Client: The target is a cupin domain-containing protein from Pseudomonadota.

Target sequence: MDPSCRMPRLVISGFGEHRRSMIAFDAPISSYKDYPEFQGLRVSDIWKATSLPTSLDVPVAANTHTVAPNIDAGLTGFNVRYIMFPPRSEYELHTTPTIDFIIITSGQIVAVMEDGEVVLKEGDIFIQRSTPHGWRNQKEQPCSMVLFITGAT

Starting binder: SRFRQFSYVDYRKSNKSTKFMIILMFKSMGLDDEEVLEALSEELDEEDIEELKALLKEAEEKGFDPYLFWF

In silico complex, binder last:
Amino acid sequence: MDPSCRMPRLVISGFGEHRRSMIAFDAPISSYKDYPEFQGLRVSDIWKATSLPTSLDVPVAANTHTVAPNIDAGLTGFNVRYIMFPPRSEYELHTTPTIDFIIITSGQIVAVMEDGEVVLKEGDIFIQRSTPHGWRNQKEQPCSMVLFITGAT
Amino acid sequence: SRFRQFSYVDYRKSNKSTKFMIILMFKSMGLDDEEVLEALSEELDEEDIEELKALLKEAEEKGFDPYLFWF
Repeated sequence: MDPSCRMPRLVISGFGEHRRSMIAFDAPISSYKDYPEFQGLRVSDIWKATSLPTSLDVPVAANTHTVAPNIDAGLTGFNVRYIMFPPRSEYELHTTPTIDFIIITSGQIVAVMEDGEVVLKEGDIFIQRSTPHGWRNQKEQPCSMVLFITGAT
Repeated sequence: SRFRQFSYVDYRKSNKSTKFMIILMFKSMGLDDEEVLEALSEELDEEDIEELKALLKEAEEKGFDPYLFWF
């Protein structure tokens, strides 16, 4: 991924003094990793919860960063992920034991099924229902998306 | 079988990033490196088995999250 690509602003509410509501976090996403092994895919895990209902007694930082992600949050809780697909990247068909609620936040991408494909553009909503799927970015611009991921049976 | 959801993915014919995705899929199910090797080796020749061992080692050294392939 081009290092100059801008990350979105992440704003998180919380409680301050006397338990009054406030803005607890307001900064560009900085807790991401670029994966050369996946054509430079950029991944940031924005929020992870290991159970439902989720606990809000943990600090904001504990849910928005770099804790070793060997936690199966998506099967017994949920994960919110931000992904940036590099220009001209392609990812072969795969499946996950999850349902993913996806919003395209910039650019466009082809969602590839076994039987057909569709171009998704900024503002489009895609629900990935644990089907075999792949991704193809045919553009010279990155495609970004936010994913809400939880386990499915 | 517990591996049925991977029937549309052929490790031998996959590129390197897809091979990592396959490895991580098995590890996300709780398999360690030896179990992944056993699960895939039935259909692999010696050269492919040596490659699989190398990729398993690389994934461990790089600290890949088993859930990375969830996209």

Consultant: All the structures and binding effects we discuss are computed predictions, with no laboratory measurement behind them.

Client: What happens with the binder replacements F64→K and W70→D?

Consultant: Both are in loops. F64 lies against target Y35, E37 and F38, while W70 touches target G74, T96, P97, T98 and I149 and makes a backbone hydrogen bond with R81. Predicted binding is greatly reduced, and the mutant has no reliable placement. Trading two aromatics for charges probably costs packing, though their effects cannot be separated here.

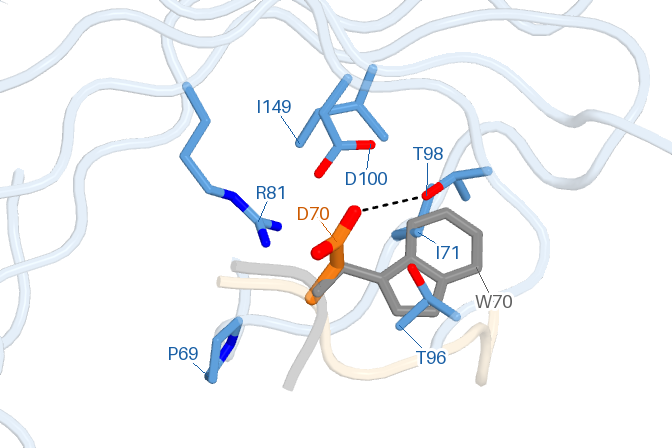
W70→D, with the old side chain gray, the new one orange, and target residues including R81, T96, T98 and D100 blue. These views use one predicted model apiece and draw its polar contacts as dashes; some don't hold up in repeat predictions, and the text doesn't count them.

Client: And S14→N with L68→F?

Consultant: Loop residue S14 grazes target E92. L68, also in a loop, rests on target Y35 and F38 and shares a backbone hydrogen bond with R81. Predicted binding is sharply reduced, leaving no trustworthy pose. The larger ring may crowd that site, but either replacement could be responsible.

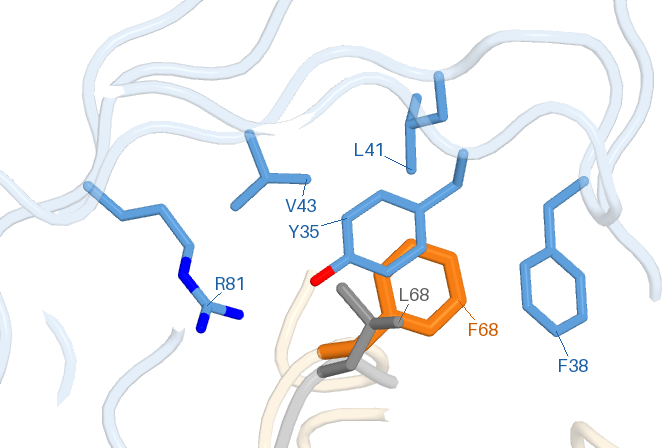
L68→F beside target Y35, F38 and R81.

Client: What about N15→Y with F69→L?

Consultant: In the binder's loops, N15 brushes target E92 and F69 leans on target T96. This pair reduces predicted binding. Y15 remains peripheral, and L69 only skims target H94 and T96. Leucine may fill the space less well, although it is not tested alone.

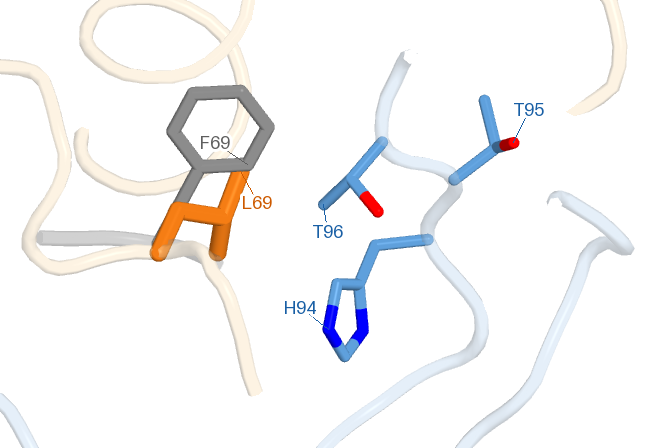
F69→L near target H94, T95 and T96.

Client: What does W70→D do by itself?

Consultant: It removes the ring lying against target T96, P97 and T98, and predicted binding is reduced. Aspartate keeps the backbone bond with target R81 and hydrogen-bonds to T98, but loses P97 and sits near negatively charged D100. Lost packing and repulsion are plausible causes. The earlier pair fares worse, suggesting that F64→K adds its own cost.

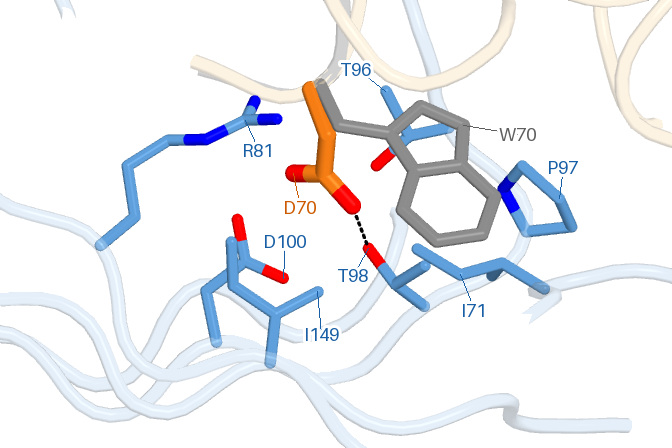
W70→D among target R81, P97, T98 and D100.

Client: How does Y67→H fare?

Consultant: This loop tyrosine contacts target N70 and I71, with a backbone hydrogen bond to R81. Predicted binding is improved. Histidine keeps that bond, nestles against target A68, P69 and N70, and hydrogen-bonds to the P69 backbone, so its smaller polar ring may suit this loop better. Binder F69 also gains contact with target F38 and a backbone bond with H94. This mutant becomes the parent, the design that subsequent mutants are built on and compared with.

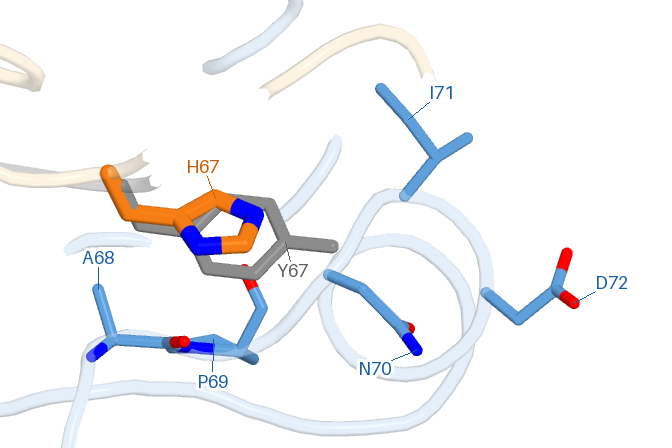
Y67→H beside target A68, P69, N70 and I71.

Client: What about W70→N?

Consultant: In this parent, the tryptophan touches target I71, T96, P97 and T98. The replacement reduces predicted binding. Asparagine retains the backbone bond with target R81 but packs against only T96 and I149. Since a neutral residue also falls short, losing the broad ring probably matters regardless of charge.

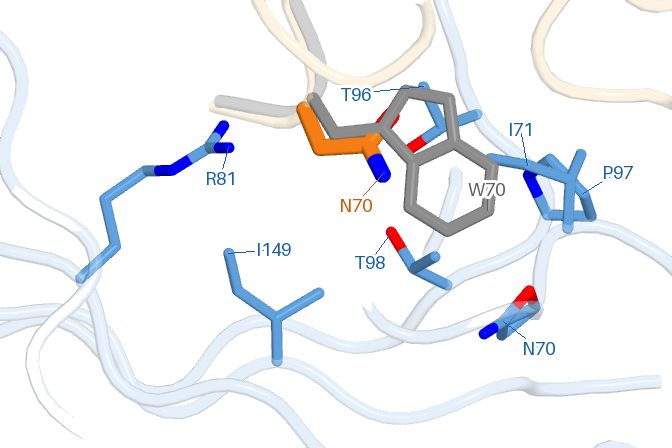
W70→N near target R81, T96, P97 and I149.

Client: And E35→D together with W70→N?

Consultant: Binder E35, in helix 3, has no persistent target contact, while W70 covers target T96 through T98. Here predicted binding is greatly reduced. D35 makes no steady contact either, the asparagine sits as before, and binder H67 gains a hydrogen bond to target D72. These contacts do not explain the extra loss.

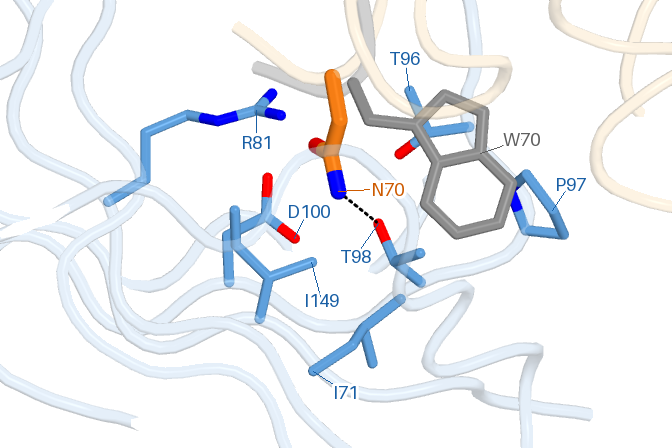
W70→N with target R81, T96, T98 and I149.

Client: What does F69→R do?

Consultant: F69 touches target F38 and has a backbone bond with H94. Predicted binding is severely reduced, and no dependable bound arrangement emerges. A flexible, charged side chain is probably a poor substitute for a nonpolar ring here.

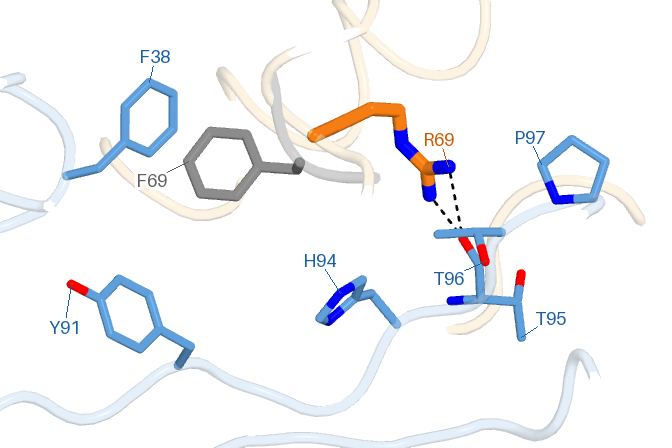
F69→R near target F38, H94 and T96.

Client: How about F71→Y?

Consultant: The binder's terminal residue sits among target L41, I83, F85, Y91 and W135, with backbone bonds to H94, H133 and W135. Predicted binding is reduced. Tyrosine picks up packing with target F38 and H94 but loses I83, F85 and W135, suggesting that this largely nonpolar pocket accommodates the hydroxyl poorly.

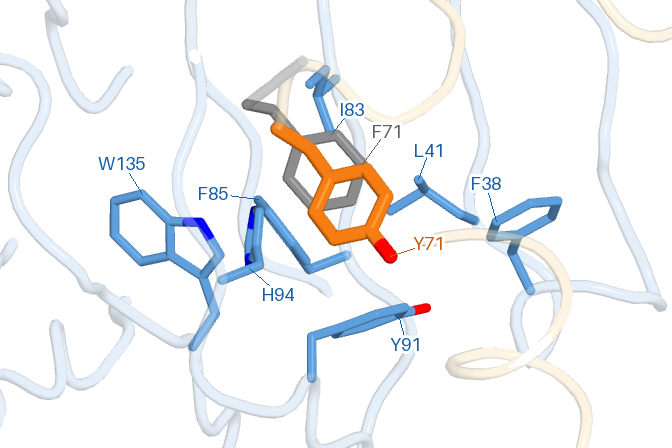
F71→Y among target L41, I83, F85, Y91 and W135.

Client: And F69→M?

Consultant: This replaces the ring beside target F38, at the position that bonds with H94. The mutant shows reduced predicted binding. Methionine lies against target H94 and T96 but loses both original interactions, so hydrophobicity without the ring's shape seems insufficient.

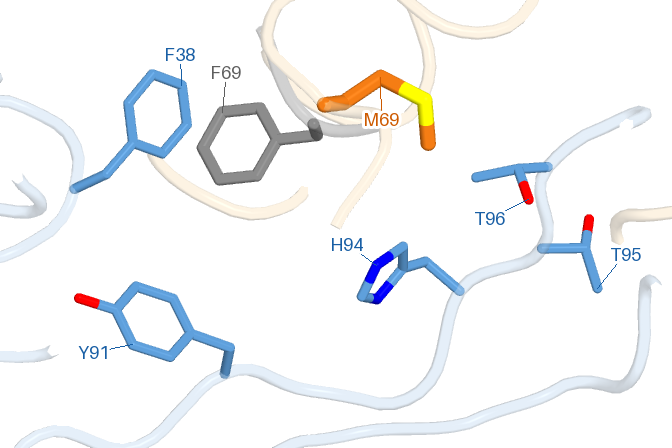
F69→M beside target F38, H94 and T96.

Client: What happens with K62→W and F71→L?

Consultant: K62, in helix 4, forms a salt bridge with target E37 and a backbone bond with K33. F71 fills the pocket around target F85 and W135. Predicted binding is greatly reduced, with no credible pose. Losing the charge pair, underfilling the pocket, or both could account for it.

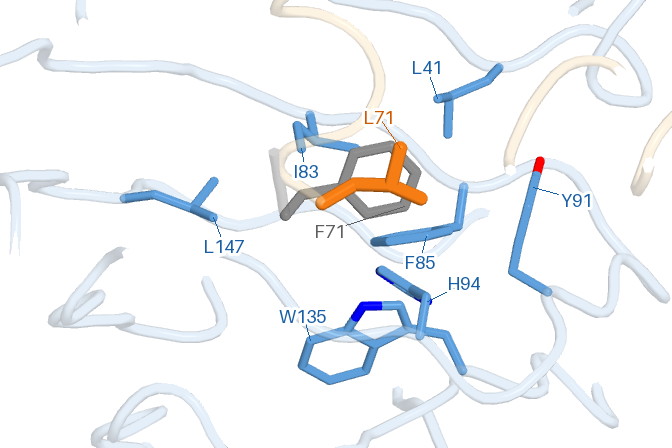
F71→L among target I83, F85, Y91 and W135.

Client: What about T18→S with F71→G?

Consultant: T18, in helix 2, touches target E92, and F71 occupies that same pocket. Predicted binding is reduced. Serine hydrogen-bonds to target E92, while glycine keeps only the backbone bond with target H133. The emptied pocket is a likely cause, though the pair does not isolate it.

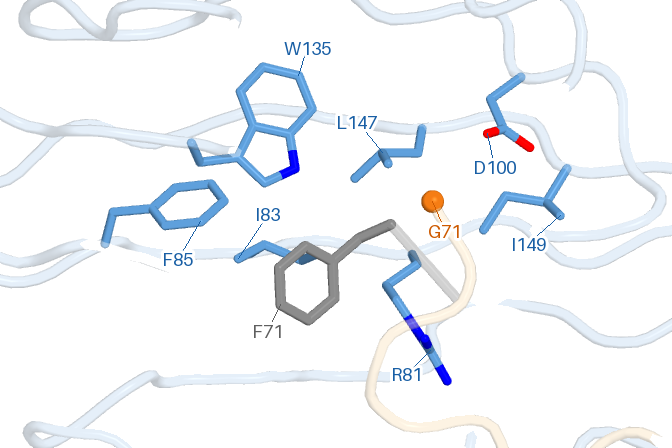
F71→G near target I83, F85 and W135.

Client: How does K62→H fare?

Consultant: The lysine packs against target E37 and pairs with its charge. With histidine, predicted binding is reduced. A hydrogen bond replaces the salt bridge, and the bond with target K33 disappears. A shorter, mostly neutral side chain probably complements the glutamate less well.

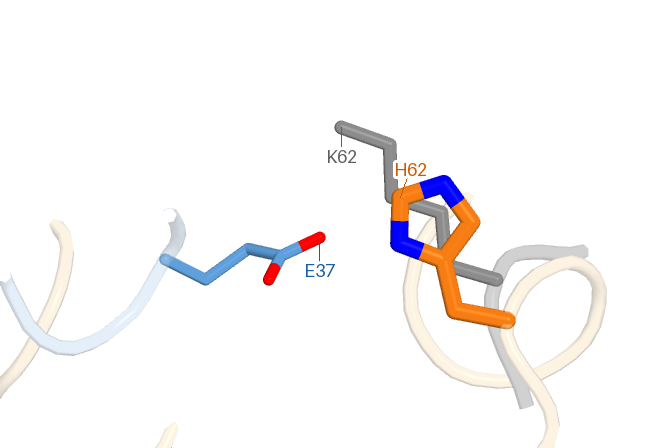
K62→H beside target E37.

Client: And M21→I with F64→V?

Consultant: M21, in helix 2, contacts target E92 and H94, and F64 covers target Y35, E37 and F38. Predicted binding is sharply reduced. I21 touches target F38 and H94, but V64 makes no lasting contact. Valine may be too short to reach, although the helix replacement could contribute too.

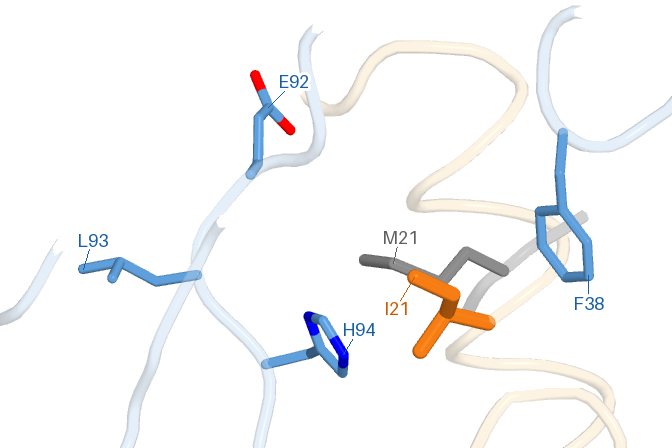
M21→I near target F38, E92 and H94.

Client: What do Q5→A and M25→L do?

Consultant: Q5, in helix 1, rests on target T95, and M25, in helix 2, grazes target T95 and T96. Together the replacements improve predicted binding. Alanine hardly reaches target T95, while leucine settles against target H94. That added packing may help, but neither replacement can take sole credit. Both carry forward in the new parent.

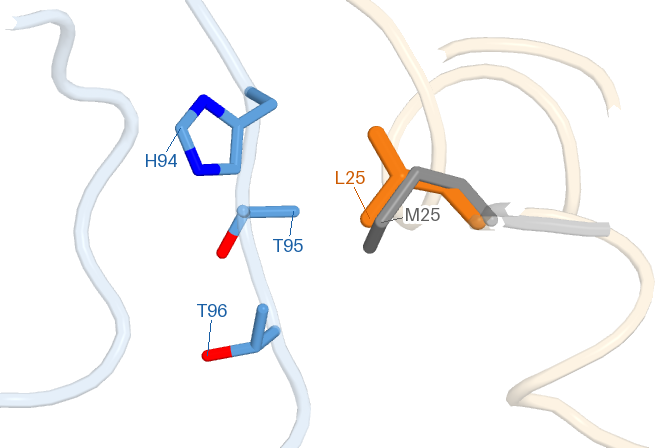
M25→L beside target H94, T95 and T96.

Client: How about Y8→N with H67→Y?

Consultant: Loop residue Y8 touches target L93, H94, T95, E114 and P132, while H67 now shows just its backbone bond with target R81. Predicted binding is essentially unchanged, so the parent stays. N8 retains target L93 and P132 and hydrogen-bonds to E114, and Y67 adds contact with target I71. The effects may be small or may offset each other.

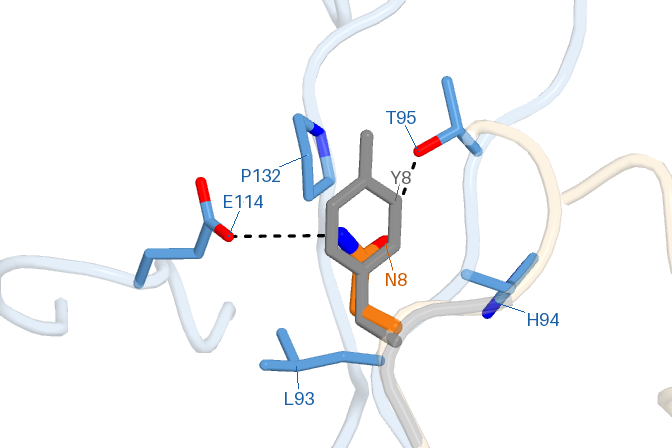
Y8→N near target L93, E114 and P132.

Client: And S7→R?

Consultant: This loop serine has no stable target contact. Predicted binding is about unchanged, and the replacement is not kept. Arginine forms a salt bridge with target E114, but binder Y8 loses its contact there, so one interaction may simply be traded for another.

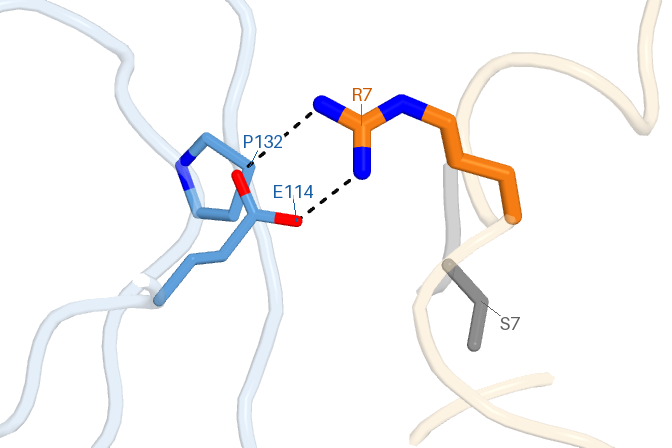
S7→R near target E114 and P132, with the old binder overlaid on the new pose.

Client: What does F69→Y do?

Consultant: F69 still meets target F38 and bonds with H94 through the backbone. Adding the hydroxyl reduces predicted binding. Tyrosine loses both interactions and rests on target T96, while binder L25 loses target H94. Together with the other replacements here, this suggests a preference for phenylalanine's shape and nonpolar edge.

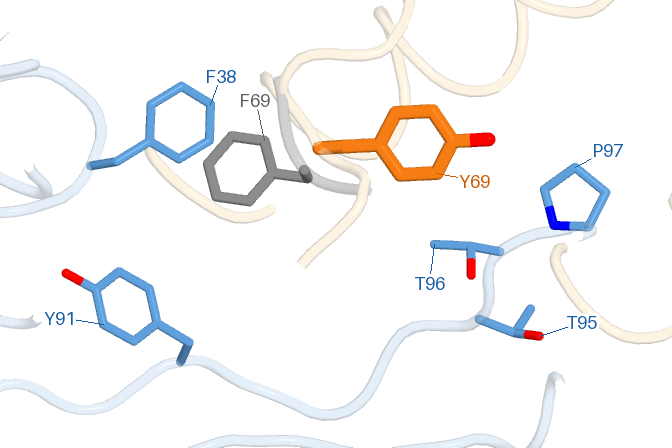
F69→Y beside target F38, Y91 and T96.

Client: What about V9→K with K62→R?

Consultant: Loop residue V9 touches target E92, and K62 pairs with target E37. Predicted binding is greatly reduced. Yet K9 and R62 form salt bridges with those respective glutamates, so the contacts leave the loss unexplained.

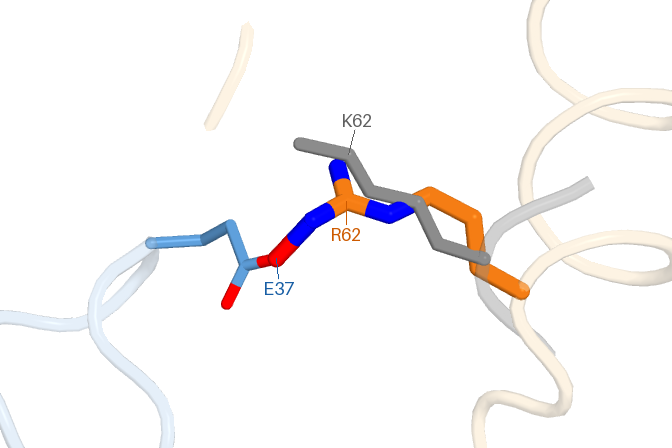
K62→R beside target E37.

Client: Which design is best overall?

Consultant: The parent carrying Q5→A, M25→L and Y67→H. Its predicted binding is greatly improved over the start, and its interface is modelled with confidence.

Final binder: SRFRAFSYVDYRKSNKSTKFMIILLFKSMGLDDEEVLEALSEELDEEDIEELKALLKEAEEKGFDPHLFWF

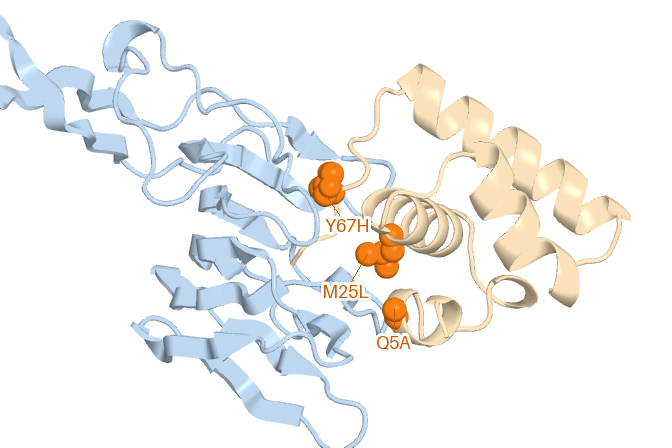
The final complex, with the target pale blue, the binder pale orange and the side chains that differ from the start as orange spheres.

Client: So what does this target want from a binder?

Consultant: The predictions favor an aromatic-rich terminal loop, held by backbone hydrogen bonds to target R81, H94, H133 and W135. They prefer phenylalanine at binder position 71 for the nonpolar pocket, tryptophan at 70 against target T96 through T98, and phenylalanine at 69 beside target F38. Binder F64 and L68 cover target Y35 and F38 and seem worth keeping, though that evidence comes from paired replacements.

Around this core, the predictions favor lysine at 62 opposite target E37, histidine at 67 on the single-replacement evidence, and alanine at 5 together with leucine at 25. They disfavor shrinking or charging the terminal aromatics, or adding a hydroxyl at 69 or 71. Extra salt bridges are no shortcut, since neither the mutant pairing with target E114 nor the one pairing with target E92 improves predicted binding.